# A nanobody against a phage endoprotease

The surface our nanobody covers is mostly helical: a stretch of leucine, methionine and phenylalanine side chains, bordered by charged residues and short loops. It belongs to a phage endoprotease from bacteria, and the sequence may represent just one domain.

Here is the target: MTRDETINFLRREQQIDDMKAVMSTPEGRRFIWRQLGEAGVFRPSFVAGSPDTTSFNEGSRNCGLLLLAEIMSEAPENFLIMQKEAIENERRNKKETDRNIGRGDFDN

And here is the starting nanobody: QVQLQESGGGLVQAGDSLRLSCTTSGSTSGIYLLGWFRQAPGEEREFGASIRDNGRTNYADSVKGRFTISRDNAKNTVYLQMNSLKAEDTAVYYCAAFLLRLSLSAEFVWYWGQGTQVTVSS

This is the structural model for those sequences.
Amino acid sequence: MTRDETINFLRREQQIDDMKAVMSTPEGRRFIWRQLGEAGVFRPSFVAGSPDTTSFNEGSRNCGLLLLAEIMSEAPENFLIMQKEAIENERRNKKETDRNIGRGDFDN
Amino acid sequence: QVQLQESGGGLVQAGDSLRLSCTTSGSTSGIYLLGWFRQAPGEEREFGASIRDNGRTNYADSVKGRFTISRDNAKNTVYLQMNSLKAEDTAVYYCAAFLLRLSLSAEFVWYWGQGTQVTVSS
């Protein structure tokens, strides 16, 4: 193995270890999930009447899907956990919002 | 559409080995990752093992060292070799395919098999 091949191997191993570490904690999973969502992975890119905005959204979404590909390559063991946590957090946030809006006591 | 068919499940004794197979068919271009997930009664489906289109493998800590995922591209089949089986490995094992398209209409989708029962008696 050449010196360049050894350096590239060690760099790749560090990148894998970093992804596994990020995905191993709830904080890391919430951060990653937010990045996927902000990139537009979970919504369509199309904006009617604006081909430039549509092209920008497609580029952003493609970058988010590259992040998803890296997760599935390097730390797939935690993807379903991340997805479940995101769904539960949305349910918890909706339940608390409904309680705060619709369940206040009236007094005089 | 991708279709996945598992086989090789059954009843075995603790300490035994078992090999599961999953054959893929249909529109299989774009499969980025093939894997095995499992679901014990009353529990949620959990990751077991996966293999990427480039051969990279990943394992859940609970099976690492005991399970080996591999594939035979000529047969469109992915295998899970399960050694040193424990009662805790009792579950329905699902084959899954993760498809990723990065070009014009970037998207992802999961396809799942019907599952095969593995029961490990102590």

All the structures and binding outcomes we discuss are computational predictions, not experimental measurements. Residues are numbered sequentially along each chain, without an antibody numbering scheme. Each candidate carries mutations in the nanobody and is compared with the current lead, initially the starting design.

## A106D/W110Y

A106D/W110Y is strongly disfavored by the calculation. In the lead's CDR3, the Ala106 backbone hydrogen-bonds to target Arg61, and Trp110 rests against target Met72 and Phe79. A new charge and a smaller ring could each disturb that fit, but the candidate has no reliable placement to inspect.

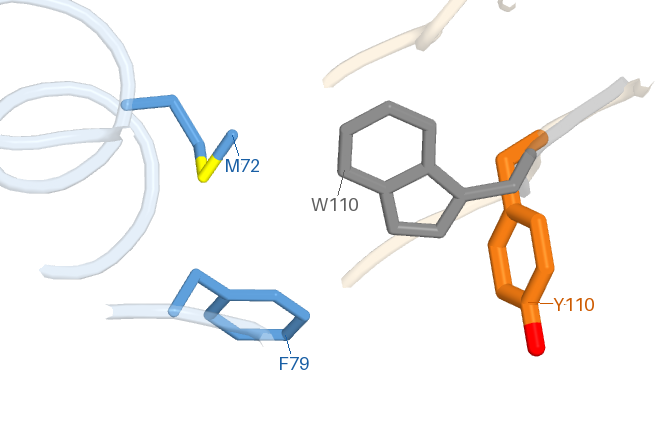
W110Y overlaid on the lead's pose, with the old side chain in gray, the new one in orange, and target Met72 and Phe79 in blue. The close-ups each come from a single predicted structure, whose polar contacts are dashed; the description keeps to bonds found in a majority of the models.

## Y32W/F108V

With Y32W/F108V, computed binding goes down sharply. Tyr32 in CDR1 lies against target Ala69 and Met72 and hydrogen-bonds to the Ala69 backbone. Phe108 in CDR3 meets target Val41, Phe42, Leu65 and Leu68. Tryptophan lacks the hydroxyl and valine has less reach, so either may explain why the pose becomes uncertain.

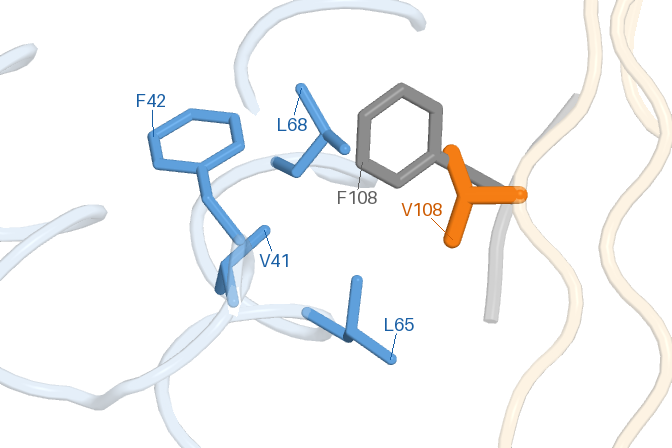
F108V overlaid on the lead's pose, beside target Val41, Phe42, Leu65 and Leu68.

## R52K

R52K is a poorer predicted binder. In CDR2, Arg52 both touches and hydrogen-bonds to target Ser73. Lysine keeps only the touch, and the nanobody's Arg56 also loses its bond to the Ser73 backbone. We may be keeping the cost of a charge while losing its compensation.

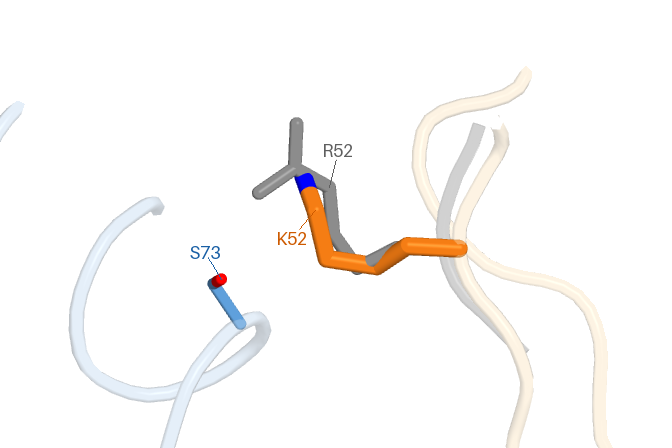
R52K next to target Ser73.

## R56Y/F98N

R56Y/F98N is predicted to impair binding severely, and no dependable pose emerges. Arg56 in CDR2 contacts target Ile16 and the Ser73 backbone, though it sits near the like charges of Arg12 and Lys20. Phe98 in CDR3 covers target Leu68 and Met72. Any electrostatic relief from tyrosine appears insufficient to carry the pair.

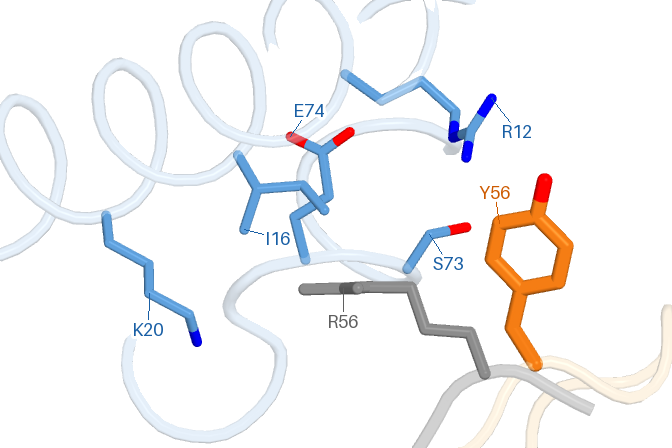
R56Y with target Arg12, Ile16, Lys20, Ser73 and Glu74.

## L102N/A106D

The calculation heavily disfavors L102N/A106D. Leu102 in CDR3 normally nestles against target Leu65 and Leu66, poor partners for a polar amide. Aspartate again replaces the alanine whose backbone bonds to target Arg61. The model cannot place this candidate confidently, and we cannot separate the mutations.

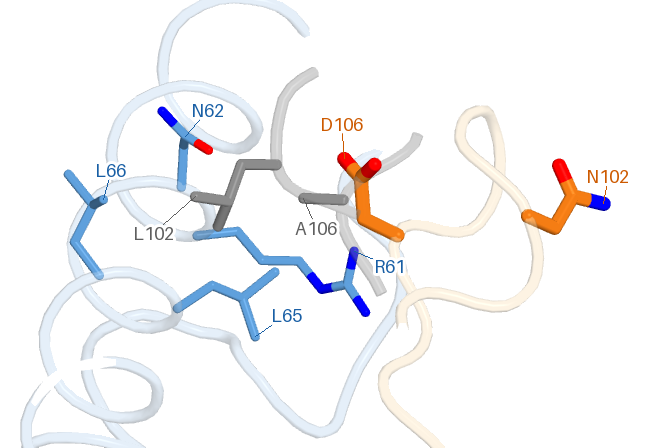
L102N/A106D overlaid on the lead's pose, near target Arg61, Asn62, Leu65 and Leu66.

## F98N

F98N alone is a much poorer predicted binder, with no trustworthy pose. So this mutation would suffice to explain the earlier R56Y/F98N result. Target Leu68 and Met72 presumably need the hydrophobic cover that phenylalanine supplies and asparagine cannot.

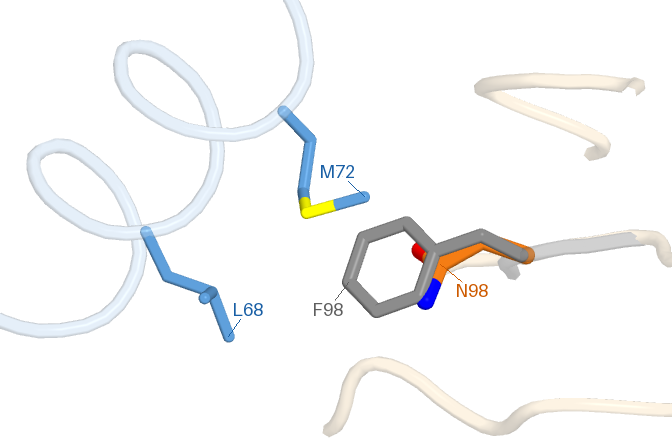
F98N overlaid on the lead's pose, facing target Leu68 and Met72.

## A106Y/F108I

Computed binding falls steeply for A106Y/F108I. Tyr106 leans on target Pro44 and Arg61, but the backbone hydrogen bond is gone. Ile108 keeps target Phe42 and Leu68 while letting go of Val41 and Leu65. Added bulk in one place apparently does not repay these losses.

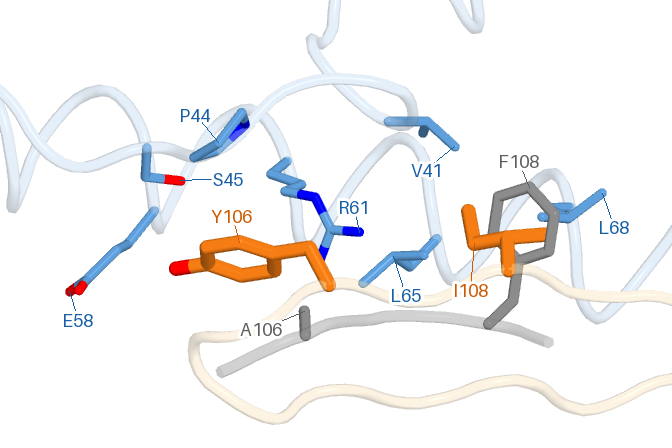
A106Y/F108I among target Val41, Pro44, Arg61, Leu65 and Leu68.

## Y32T/L104D

Y32T/L104D is strongly disfavored by the calculation, leaving the pose unresolved. Threonine is probably too short to reproduce Tyr32's contacts with target Ala69 and Met72. Leu104 in CDR3 only grazes target Glu58, but aspartate there could bring like charges together.

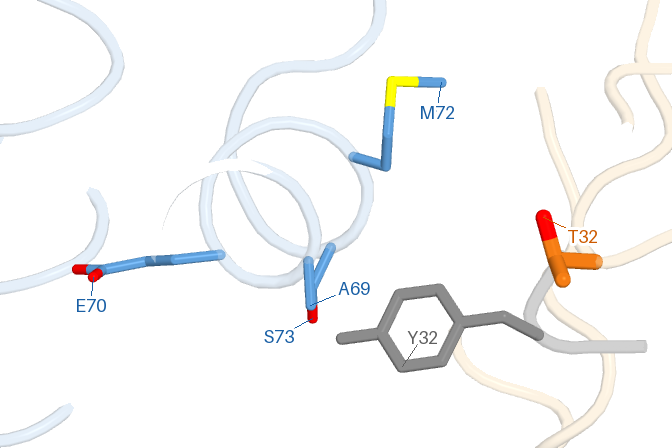
Y32T with target Ala69, Glu70, Met72 and Ser73.

## F98W

For F98W, computed binding goes down a long way, and the model finds no convincing arrangement. Tryptophan is still aromatic, so that property is not enough against target Leu68 and Met72. Taken with asparagine, this suggests a space that needs a nonpolar group of about phenylalanine's size.

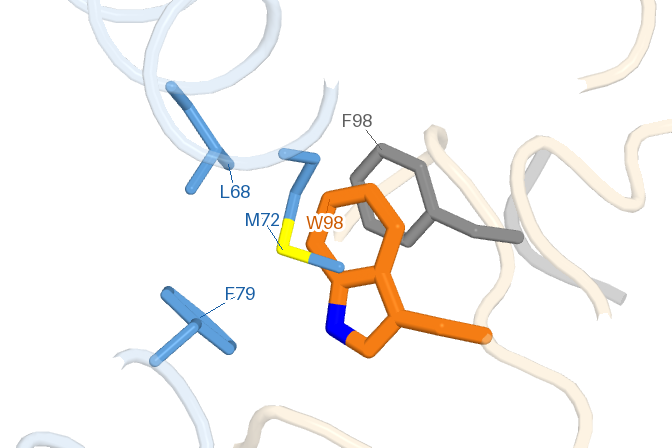
F98W beside target Leu68, Met72 and Phe79.

## R52L

R52L is predicted to improve binding and becomes the current lead. Leucine still touches target Ser73, without arginine's hydrogen bond, and the pose shifts. The nanobody's Phe98 reaches target Phe79, its Leu100 trades target Leu65 for Leu68, and its Trp110 hydrogen-bonds to target Gln83.

Lysine also gives up the Ser73 bond, yet fares worse. A reasonable inference is that a compact, uncharged side chain suits this spot better than a long, charged one.

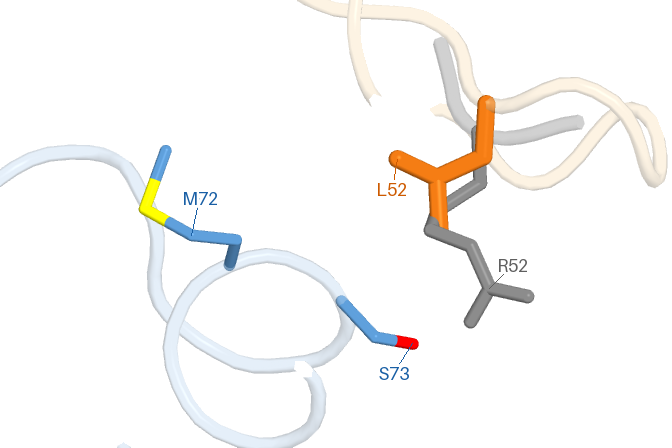
R52L beside target Met72 and Ser73.

## S103G/L104Y

S103G/L104Y leaves computed binding about unchanged, so we keep the lead. In CDR3, Ser103 only brushes target Arg61, whereas Gly103 makes a backbone hydrogen bond to target Asn62. Position 104 stays marginal, skimming target Glu58 instead of Pro44. Packing returns at target Leu65 and Leu66, but the contacts gained with R52L disappear, perhaps canceling the benefit.

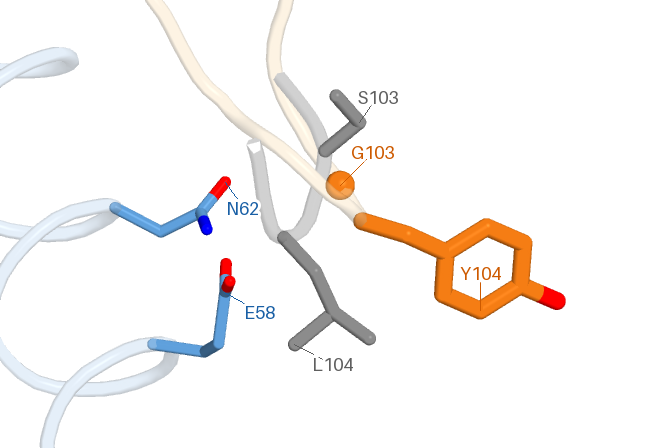
S103G/L104Y near target Glu58 and Asn62, with the lead overlaid on the new pose.

## S50K

S50K is a far poorer predicted binder. Ser50 in CDR2 makes only glancing contact with target Pro76, so there is little interaction to lose. More likely, a long, charged lysine cannot be accommodated, although we have no reliable pose to confirm that.

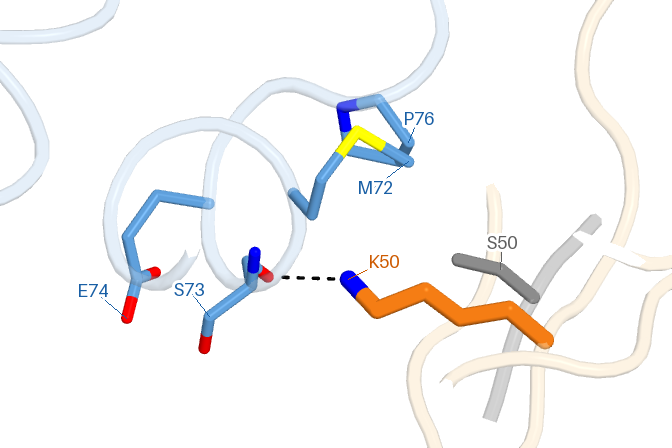
S50K with target Met72, Ser73, Glu74 and Pro76.

## S103G/A106G

The calculation favors S103G/A106G, and it takes over as the current lead, retaining Leu52. Both old residues only skim target Arg61. Now the backbones of Gly103, Ser105 and Gly106 hydrogen-bond to target Asn62, Glu58 and Arg61, respectively. The nanobody's Leu102 regains target Leu66 and its Tyr32 reaches target Ser73, though some contacts elsewhere lapse.

Glycine may let CDR3 bend and approach the helix more closely. The two mutations arrive together, so the credit belongs to the pair.

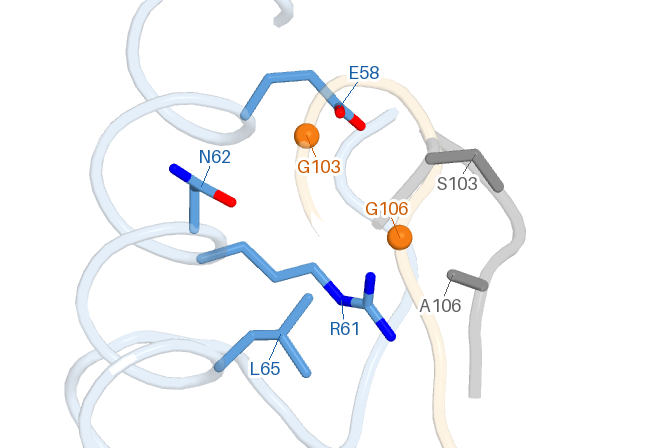
S103G/A106G along target Glu58, Arg61, Asn62 and Leu65.

## L104H/G106D

L104H/G106D is predicted to impair binding greatly. Leu104 now rests on target Glu58 and Gly106 bonds to target Arg61, but neither replacement keeps a lasting contact. We might expect aspartate to pair with that arginine, yet no salt bridge appears.

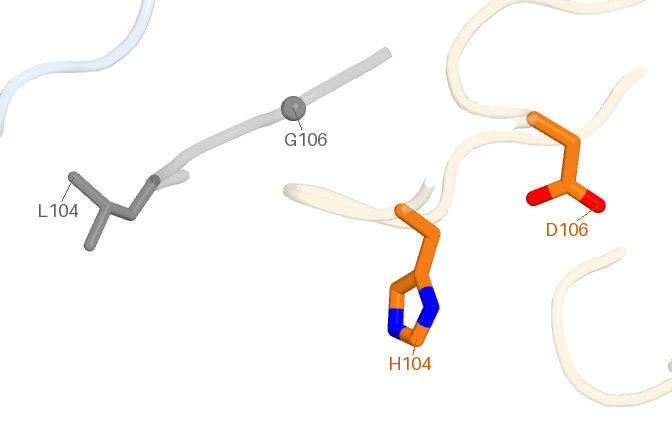
L104H/G106D with the lead overlaid on the new pose, and no target residue near enough to draw.

## L52M/L102P

With L52M/L102P, computed binding drops sharply. Met52 keeps target Ser73 and adds Met72, but Pro102 abandons target Leu65 and Leu66. The pose moves, and the nanobody's Tyr32 loses its hold on target Ala69 and Met72. Proline could be distorting CDR3, though methionine may contribute too.

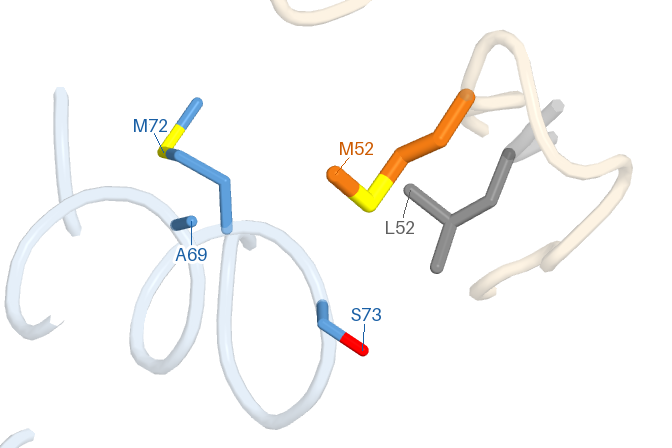
L52M near target Ala69, Met72 and Ser73.

## L102R/G103S

L102R/G103S is disfavored by the calculation. Arg102 looks attractive, forming a salt bridge with target Glu58 and a hydrogen bond to Asn62 while still touching Leu65. However, it gives up target Leu66, and restoring Ser103 removes the backbone bond to Asn62. The new polar contacts seem not to cover those costs.

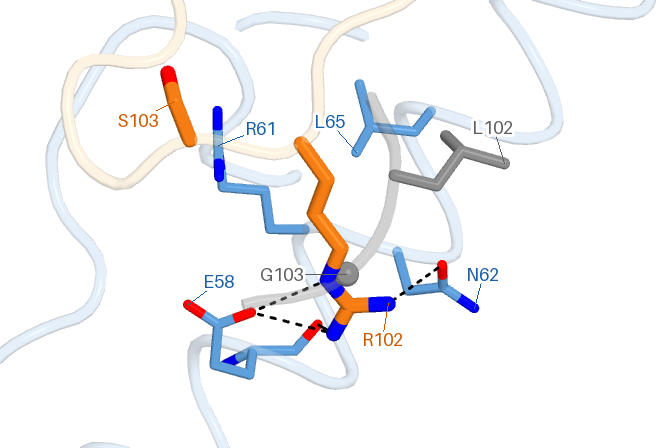
L102R/G103S by target Glu58, Arg61, Asn62 and Leu65, with the lead overlaid on the new pose.

## L102G/G106S

L102G/G106S is a much poorer predicted binder. Gly102 has no side chain to offer target Leu65 and Leu66, while Ser106 loses the bond to target Arg61 and just brushes Phe42. The pose shifts, and the nanobody's Tyr32 no longer bonds to target Ala69. Flexibility probably cannot substitute for a hydrophobic anchor.

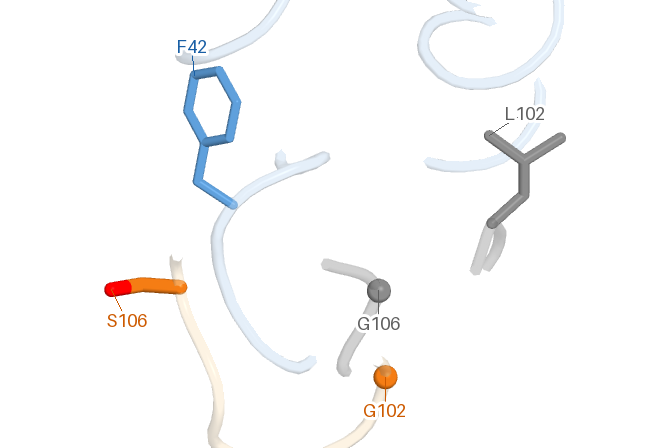
L102G/G106S with target Phe42.

## R52L/S103G/A106G

Our best design overall carries R52L/S103G/A106G. It is a far better predicted binder than the starting nanobody, and its modeled interface is confident.

Here is its sequence: QVQLQESGGGLVQAGDSLRLSCTTSGSTSGIYLLGWFRQAPGEEREFGASILDNGRTNYADSVKGRFTISRDNAKNTVYLQMNSLKAEDTAVYYCAAFLLRLGLSGEFVWYWGQGTQVTVSS

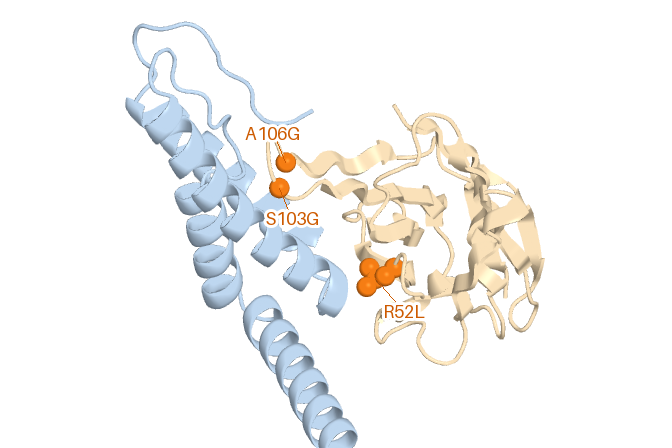
The final complex, with the target in pale blue, the nanobody in pale orange, and the changed side chains as orange spheres.

So what does this target want? The predictions favor close-fitting hydrophobic cover: nanobody Phe98 on target Leu68 and Met72, Leu100 on Leu65 and Ala69, Leu102 on Leu65 and Leu66, Phe108 on Val41, Phe42 and Leu68, and Trp110 on Met72 and Phe79. The nanobody's Tyr32 adds a ring and a hydrogen bond at target Ala69. Its framework completes the interface, with aromatics on target Pro76 and Leu80 and a salt bridge from Glu44 to target Lys84, though these go untested.

Of those anchors, only position 98 is probed alone, and phenylalanine beats both a smaller polar residue and a larger ring. The calculation also favors uncharged leucine at nanobody position 52, and glycines together at 103 and 106, where the loop's backbone meets target Glu58, Arg61 and Asn62.

The predictions argue against lysine at nanobody positions 50 and 52. With less certainty, because the mutations come in pairs, they also argue for avoiding aspartate or bulk at 106, shrinking the aromatic anchors, and trading Leu102's packing for polar contacts.